# Mutations in an antibody Fv against the ribosomal processing cysteine protease Prp

The binder covers a surface of Eubacteriales Prp formed by a helical face, the neighboring strands and nearby loops. All structures here are computed, and every change in binding is a prediction that no measurement has confirmed.

Target sequence: MINRIEFFKSGDMLTGFECKGHTGFADEGNDVLCAFISSACYLTANTITDVIKLDARASASDGYMSLRIKSSPEKAQDILNGLVLHMTELQKDYPQNIKVTISEV

Starting Fv: VH: EVKLQQSGAELVKPGASVKLSCTASGFTSRAGLLHWVKQRPGQGLEWIGRIFPALALAKYDPKFQGKATITVDMYSNIAYLRLTSLTSEDTAVYYCGRPFDEASRSLWGAGTTVTVSS VL: DIELTQSPSSVPVTLGESVSISCRSSTSSNDFDGDYLLYWFLQRPGQSPQLLIYYASKLASGVSDRFSGSGSGTDFTLRISRVEAGDFGVYYCLQADLHQDTFGSGTKLEIK

In silico complex, binder last:
């Protein structure tokens, strides 16, 4: 099972992310890893929408989360870069289960 | 066997509170969202809220803010729905479920009937 | 805030016919990756809901390919080909979001 997180950027600024992974009736090992990933994504999305209060489109379901900032993303750069760091560190520990990419939009 | 087992029917008086349970067996659910849904007799489905079990992080439809509280016990794999200040409007069947799955399976409890009667 | 309106509210159908059911969302936007978190469920009398379609167009596990979903933005359609006896019940769309999910108003499929 591959958990994929794709970050989006415009120039030098991150503008959002999309996280996809299988979260069905997982065994214990996969359940824990999915929980780590989902927890970090929720922290990031809730911080951007409810704490920083940027204008953003965010969606979530089992095994899915996406967030796209509609306004200036400047105030979200620290939290988004924190998520990038977090996920790339997890990828080092779980290279068969996590794929992190960054794409220009 | 993978299933969600819901607690039994409840007959309660107006103004009281009730706590419904939903027990997951045959799987772990730290990352999967657990949802609660209301259906009044002869009416459609109403989404109450959901919980992310790993953080006990719940979200609610605004209509249910202050009415419903969703909690989870991670160690027993039991989720709860507490309803307060019951009125006849709360008479319904309440479902727990994991209605969405990227692997295209969903899981629902059989529902718990709550009847609010004087 | 988000409202999902289904049409028709009920539709009588003869076995073997095909039928389409509409779901319209009050929230208008194209999603990021073209994946809409829109789902279709069937609830047969006295039963829990059953997932049919996820991400607007993808068939749930074990569901007949007589069911198909389509649409984008705010307008979505469920199509049922060659209706069978087991297809009767109430169909619901649902839109998932970060802060809340919303069920559609429901469409009852009944025998003509």
């Amino acid at each position: 099972m591959i958990n994929r997180i794709e970050f989006f950027k415009s120039g030098d600024m991150l503008t959002g992310f999309e996280c996809k992974g299988h979260t069905g009736f997982a065994d214990e090992g996969n359940d824990v890893l999915c929980a780590f990933i989902s927890s970090a994504c929720y922290l990031t999305a809730n911080t951007i929408t409810d704490v920083i209060k940027l204008d953003a489109r965010a969606s979530a379901s089992d095994g899915y989360m996406s967030l796209r900032i509609k306004s200036s993303p400047e105030k979200a750069q620290d939290i988004l870069n924190g998520l990038v760091l977090h996920m790339t560190e997890l990828q080092k520990d779980y290279p068969q289960n996590i794929k992190v990419t960054i794409s220009e939009v | 066997e993978v299933k969600l087992q819901q607690s039994g029917a409840e007959l309660v008086k107006p103004g009281a509170s009730v706590k419904l349970s939903c027990t997951a067996s045959g799987f772990t659910s730290r990352a999967g969202l657990l949802h609660w849904v209301k259906q009044r007799p002869g009416q459609g489905l109403e989404w109450i809220g959901r919980i992310f079990p790993a953080l006990a992080l719940a979200k609610y439809d605004p209509k249910f803010q202050g009415k419903a509280t969703i909690t989870v016990d991670m160690y027993s794999n039991i989720a709860y729905l507490r309803l307060t200040s019951l009125t006849s409007e709360d008479t319904a069947v309440y479902y727990c479920g994991r209605p969405f799955d990227e692997a295209s399976r969903s899981l629902w409890g059989a529902g718990t009937t709550v009847t609010v009667s004087s | 805030d988000i409202e999902l309106t289904q049409s028709p509210s009920s539709v009588p159908v003869t076995l073997g016919e095909s039928v389409s059911i509409s779901c319209r969302s009050s929230t208008s936007s194209n999603d990021f990756d073209g994946d809409y978190l829109l789902y279709w469920f069937l609830q047969r009398p006295g039963q829990s809901p059953q997932l049919l379609i996820y991400y607007a167009s993808k068939l749930a596990s074990g569901v007949s390919d007589r069911f198909s979903g389509s649409g984008s933005g705010t307008d979505f359609t469920l199509r049922i080909s060659r209706v069978e006896a087991g297809d009767f019940g109430v169909y619901y769309c649902l839109q998932a979001d970060l802060h809340q999910d919303t069920f559609g108003s429901g469409t009852k499929l009944e025998i003509k």

H: and L: mark the binder's heavy and light chains, each numbered sequentially; unprefixed residues belong to the target. Each design is compared with the parent, the best design so far.

## H:Ser29 to Ala and H:Phe100 to Trp

When H:Ser29 to Ala and H:Phe100 to Trp enter the parent, predicted binding is greatly weakened. The serine grazes Asp31, and the phenylalanine grazes Ser61 and Asp62. The variant has no reliable pose, and these light contacts do not explain the loss.

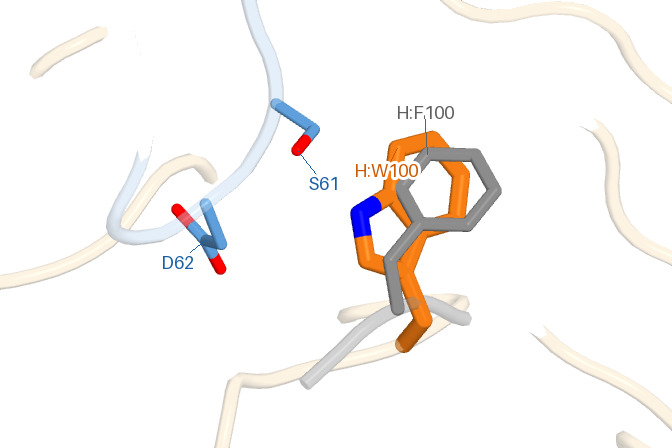
H:Phe100 to Trp near Ser61 and Asp62, with the old side chain gray, the new one orange and target residues blue. Only one of the repeated predictions is pictured each time, with dashes for its possible hydrogen bonds; the text goes by what most predictions agree on, which may be fewer bonds.

## H:Arg98 to Lys

Modeling suggests that, with H:Arg98 to Lys, the binder loses affinity. Lysine keeps the Asp62 salt bridge but trades a hydrogen bond to the Thr23 backbone for packing against Gly24 and Phe25. H:Phe27 also leaves Phe25. Charge alone seems insufficient, perhaps because arginine's branched tip can serve several partners.

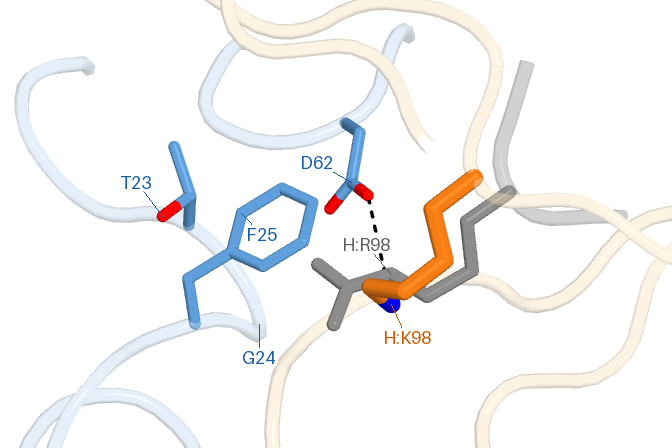
H:Arg98 to Lys with Thr23, Gly24, Phe25 and Asp62.

## H:Ala31 to Ile and L:Phe32 to Gln

With H:Ala31 to Ile and L:Phe32 to Gln, computed binding declines steeply, and the docking becomes uncertain. The alanine sits against helical Cys34 and Ala35, while the phenylalanine covers Phe8, Glu18 and Arg68. Crowding at the helix or loss of the ring could be responsible.

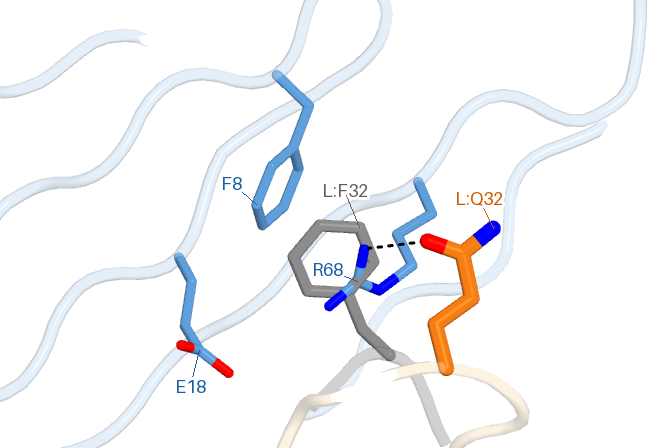
L:Phe32 to Gln with Phe8, Glu18 and Arg68.

## H:Leu55 to Arg and L:Ser29 to Gly

The variant carrying H:Leu55 to Arg and L:Ser29 to Gly is expected to bind less strongly than the parent. The leucine rests on Ser39, and the serine brushes Arg57. Without a dependable pose, the effects of added charge and a looser loop cannot be separated.

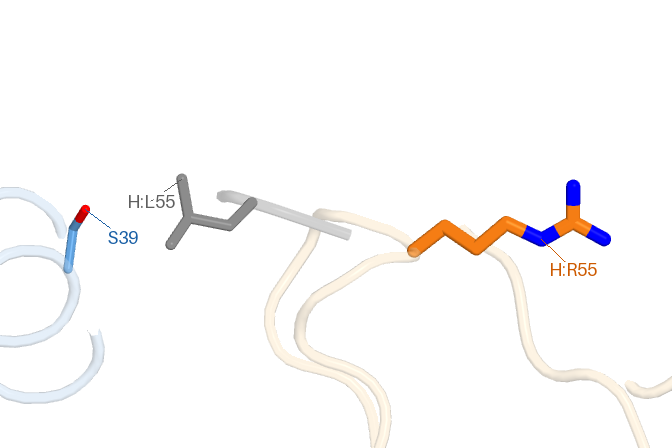
H:Leu55 to Arg near Ser39, with the variant laid onto the parent's pose.

## H:Phe27 to Leu and H:Gly32 to Ile

The binder with H:Phe27 to Leu and H:Gly32 to Ile falls far short of the parent in predicted binding and cannot be placed confidently. The first mutation removes a ring that contacts Phe25, and the second adds bulk near Asp62. Either might disturb CDR-H1.

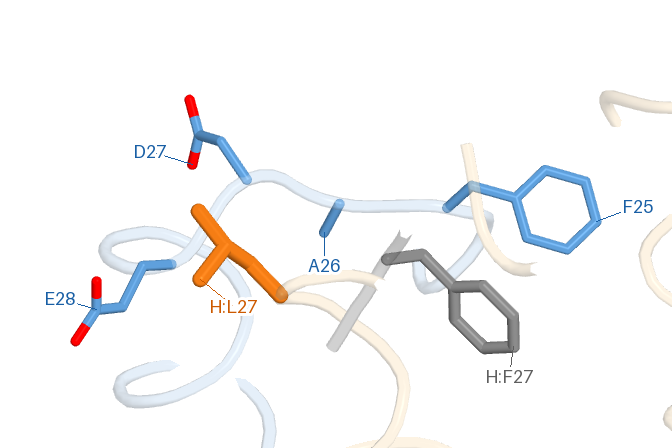
H:Phe27 to Leu near Phe25, Ala26, Asp27 and Glu28, with the variant laid onto the parent's pose.

## H:Leu33 to Ile

The H:Leu33 to Ile variant's computed affinity sinks far below the parent's, and no convincing pose emerges. Leucine lies against Ser61 and Asp62, hydrogen-bonding to the latter through its backbone. Isoleucine is just as large but branches closer to the backbone, so shape probably matters here.

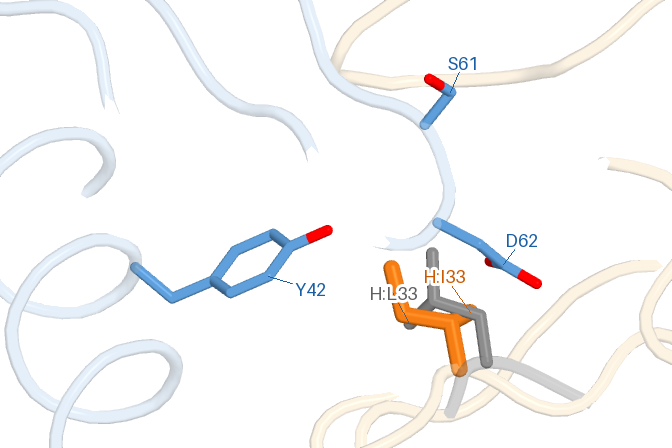
H:Leu33 to Ile with Tyr42, Ser61 and Asp62.

## L:Asp97 to Glu

When L:Asp97 to Glu is introduced, predicted binding is improved. Aspartate only skims the strand from Arg57 to Ala60, whereas glutamate forms a salt bridge with Arg57, probably thanks to its longer reach. H:Arg30 gains a bridge to Glu28, although H:Thr28 and H:Asp101 lose hydrogen bonds. This design becomes the parent.

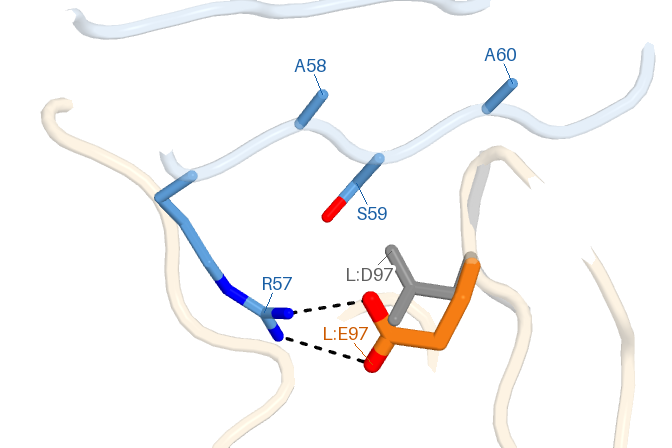
L:Asp97 to Glu with Arg57, Ala58, Ser59 and Ala60.

## H:Leu33 to Phe and L:Asp31 to Lys

Modeling indicates that H:Leu33 to Phe with L:Asp31 to Lys costs much affinity and leaves the pose unresolved. The leucine contacts Ser61, while the aspartate has no steady partner. A poorly fitting ring would agree with the isoleucine result, but the charge reversal may contribute.

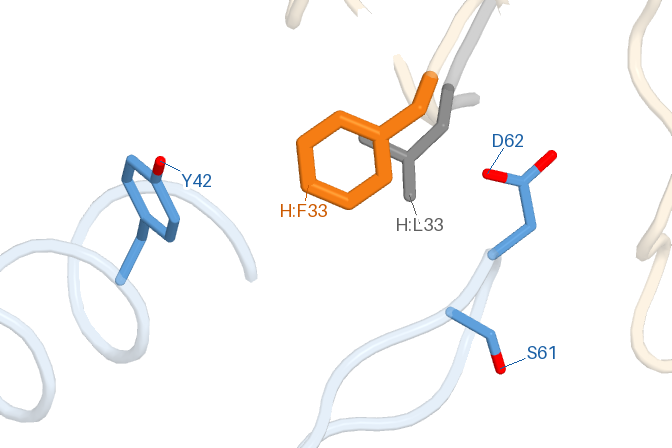
H:Leu33 to Phe with Tyr42, Ser61 and Asp62.

## H:Phe100 to Met and H:Asp101 to Ile

With H:Phe100 to Met and H:Asp101 to Ile, computed binding improves. Methionine, like phenylalanine, only grazes Ser61 and Asp62. Isoleucine removes a negative charge near Asp62 and packs against Phe25, a natural nonpolar partner. That may explain the gain, though neither mutation is tested alone. Both are carried forward.

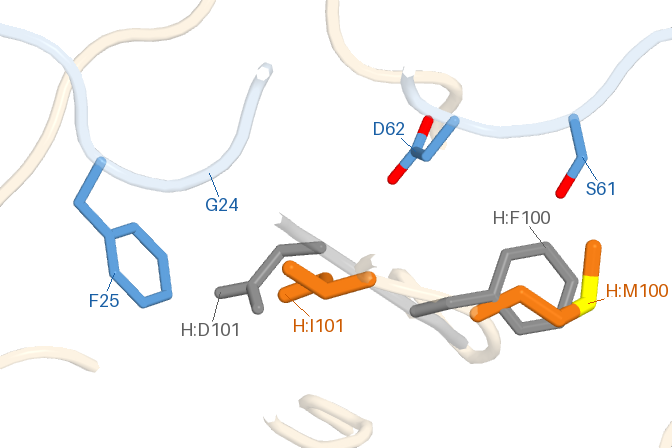
H:Asp101 to Ile and H:Phe100 to Met with Gly24, Phe25, Ser61 and Asp62.

## H:Ala31 to Asn and L:Asp35 to Ile

The variant with H:Ala31 to Asn and L:Asp35 to Ile is predicted to bind about as strongly as the parent. Asparagine stays against Cys34 and Ala35 and hydrogen-bonds to the Asp31 backbone. Isoleucine exchanges a Lys20 salt bridge for packing on Tyr64. H:Arg30 loses its hold on Glu28 and Val32, so gains and losses may cancel. Neither mutation is kept from this design.

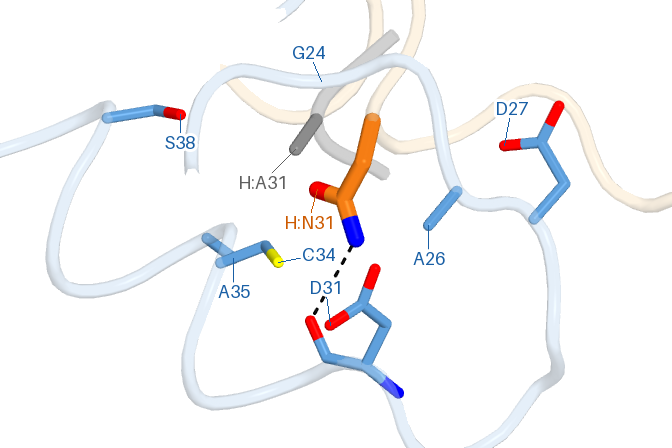
H:Ala31 to Asn amid target residues including Asp31, Cys34 and Ala35.

## H:Arg30 to Tyr and L:Leu98 to Asn

The binder with H:Arg30 to Tyr and L:Leu98 to Asn badly underperforms the parent in the models and has no trustworthy pose. Tyrosine cannot replace arginine's salt bridges to Glu28 and Asp31. Polar asparagine also seems ill suited to the leucine's site among Tyr42, Ala45 and Ala58.

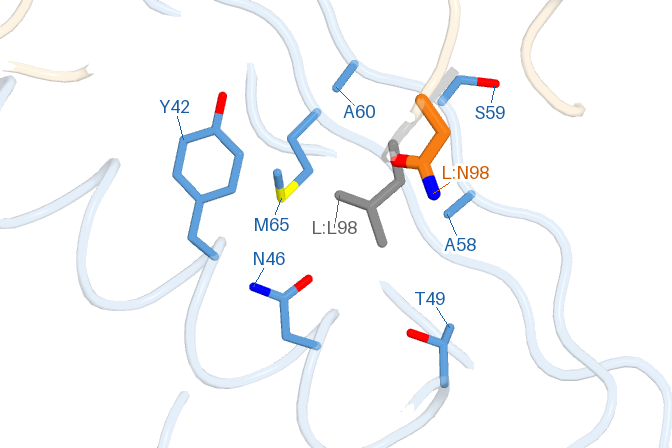
L:Leu98 to Asn amid target residues including Tyr42, Ala58 and Ala60.

## L:Asp33 to Ser and L:Asp35 to Ile

With L:Asp33 to Ser and L:Asp35 to Ile, predicted affinity rises above the parent's. Serine hydrogen-bonds to Glu18, where aspartate had no steady contact, and isoleucine again trades Lys20 for Tyr64. L:Leu37 gains contact with Ser61, while L:Glu97 loses its Arg57 bridge. Less negative charge near Glu18 plausibly helps. Both mutations join the parent.

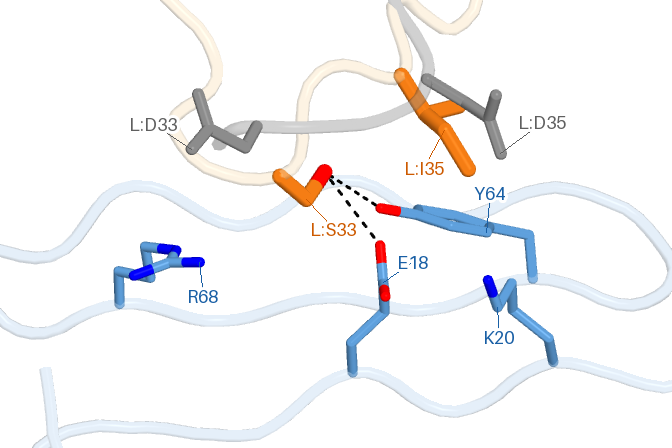
L:Asp35 to Ile and L:Asp33 to Ser with Glu18, Lys20, Tyr64 and Arg68.

## H:Gly32 to Arg and H:Arg50 to Pro

When H:Gly32 to Arg and H:Arg50 to Pro are introduced, modeled binding is severely weakened. The new arginine presses against Thr23 and Asp62, which glycine only brushed, and nearby H:Arg30 loses packing on Asp31 and Val32. Proline gives up light contact with Tyr42 and Ala60. Crowding or backbone strain could be the cause.

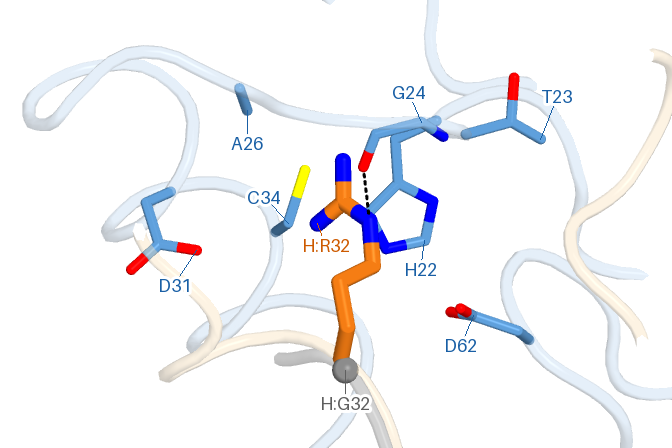
H:Gly32 to Arg amid target residues including Thr23, Asp31 and Asp62.

## H:Phe52 to Asn and L:Leu37 to Ile

Modeling suggests that H:Phe52 to Asn with L:Leu37 to Ile lowers affinity. The ring covers Ser38, Ser39 and Tyr42, whereas asparagine only grazes Ser38 and Tyr42. Isoleucine keeps Tyr64 but loses Ser59, Ala60 and Ser61. The lost packing apparently outweighs a restored bridge from L:Glu97 to Arg57.

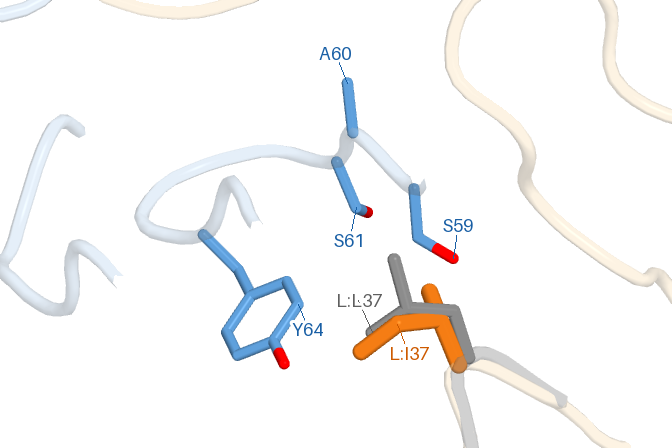
L:Leu37 to Ile with Ser59, Ala60, Ser61 and Tyr64.

## L:Leu37 to Ile and L:Leu98 to Val

With L:Leu37 to Ile and L:Leu98 to Val, predicted binding drops sharply. Isoleucine again retains only Tyr64. Valine keeps Tyr42 and the backbone hydrogen bond with Ala58 but contacts Ala60 instead of Ala45. Both replacements branch near the backbone and may lack leucine's reach.

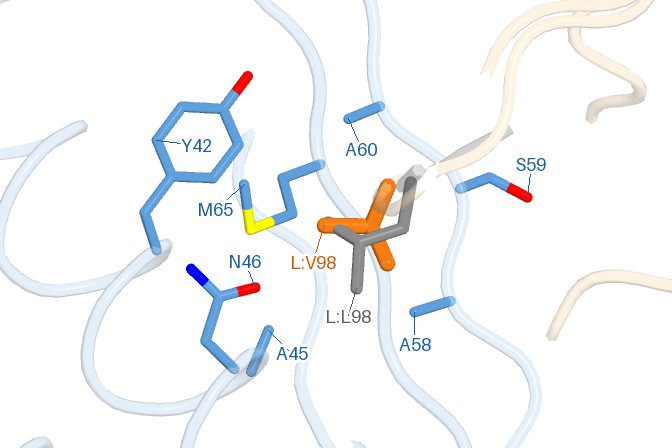
L:Leu98 to Val amid target residues including Tyr42, Ala45, Ala58 and Ala60.

## H:Arg30 to Asn and L:Leu37 to Asn

The variant carrying H:Arg30 to Asn and L:Leu37 to Asn is expected to bind far less strongly. H:Asn30 hydrogen-bonds to Asp31 but forfeits the salt bridges. L:Asn37 hydrogen-bonds to Ser59 and Ser61 but gives up leucine's packing. The new bonds seem a poor exchange for charge pairing and nonpolar burial.

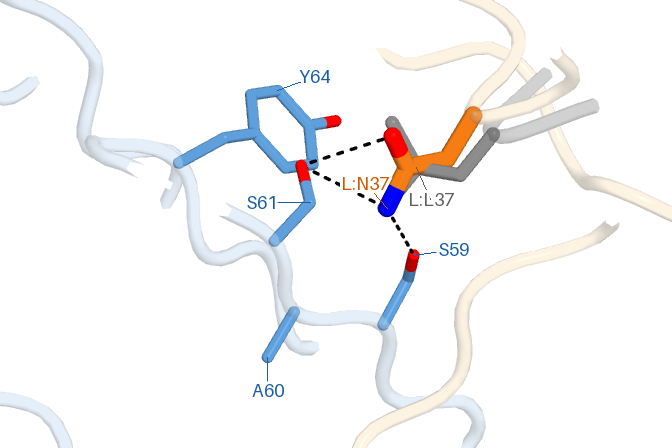
L:Leu37 to Asn with Ser59, Ala60, Ser61 and Tyr64.

## H:Phe52 to Trp

The binder with H:Phe52 to Trp underperforms the parent in computed binding. Tryptophan keeps Ser38, Ser39 and Tyr42 and adds Ala35. However, H:Ala31 loses Ala35 and H:Leu57 loses Tyr42, suggesting that the larger ring displaces its neighbors.

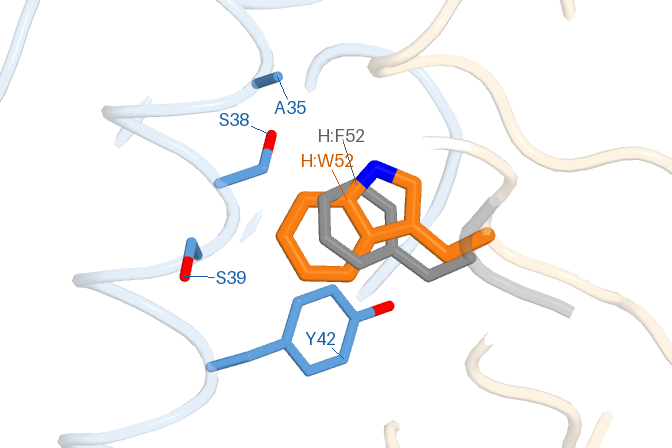
H:Phe52 to Trp with Ala35, Ser38, Ser39 and Tyr42.

## L:Ile35 to Asn

The L:Ile35 to Asn variant's predicted affinity falls below the parent's. Asparagine leaves Tyr64 and only brushes Lys20, while L:Leu37 loses Ala60 and Ser61. Offering neither isoleucine's packing nor aspartate's salt bridge, it probably anchors CDR-L1 less well.

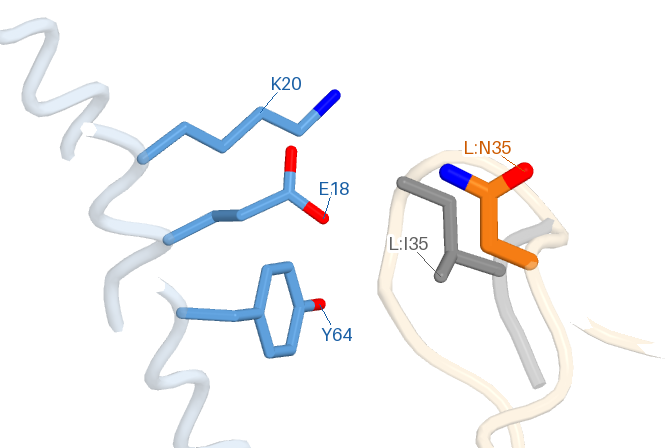
L:Ile35 to Asn with Glu18, Lys20 and Tyr64.

## The final design and the target's preferences

The best design combines H:Phe100 to Met, H:Asp101 to Ile, L:Asp33 to Ser, L:Asp35 to Ile and L:Asp97 to Glu. It has a confidently modeled interface and is predicted to bind far better than the starting Fv.

Final Fv: VH: EVKLQQSGAELVKPGASVKLSCTASGFTSRAGLLHWVKQRPGQGLEWIGRIFPALALAKYDPKFQGKATITVDMYSNIAYLRLTSLTSEDTAVYYCGRPMIEASRSLWGAGTTVTVSS VL: DIELTQSPSSVPVTLGESVSISCRSSTSSNDFSGIYLLYWFLQRPGQSPQLLIYYASKLASGVSDRFSGSGSGTDFTLRISRVEAGDFGVYYCLQAELHQDTFGSGTKLEIK

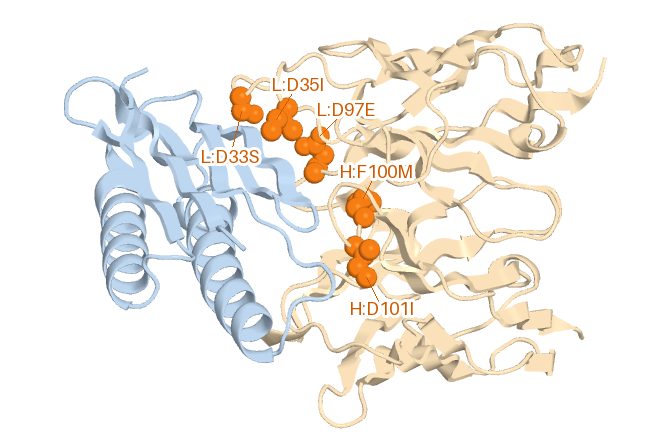
The final complex, with the target pale blue, the binder pale orange and side chains that differ from the start as orange spheres.

The predictions favor arginine facing the target's acidic residues: H:Arg30 at Glu28 and Asp31, and H:Arg98 at Asp62. Near Glu18 they favor the neutral L:Ser33. Glutamate is preferred to aspartate at L:97, although its final partner is Ser59 rather than Arg57.

Elsewhere they favor nonpolar side chains of matched shape: H:Phe27 and H:Ile101 on Phe25, H:Leu33 on Ser61 and Asp62, H:Phe52 and L:Leu98 around Tyr42, and L:Ile35 and L:Leu37 on Tyr64.

Single mutations argue against lysine at H:98, isoleucine at H:33, tryptophan at H:52 and asparagine at L:35. Paired mutations suggest, less firmly, keeping bulk away from H:Gly32 and avoiding polar or beta-branched replacements for L:Leu37 and L:Leu98.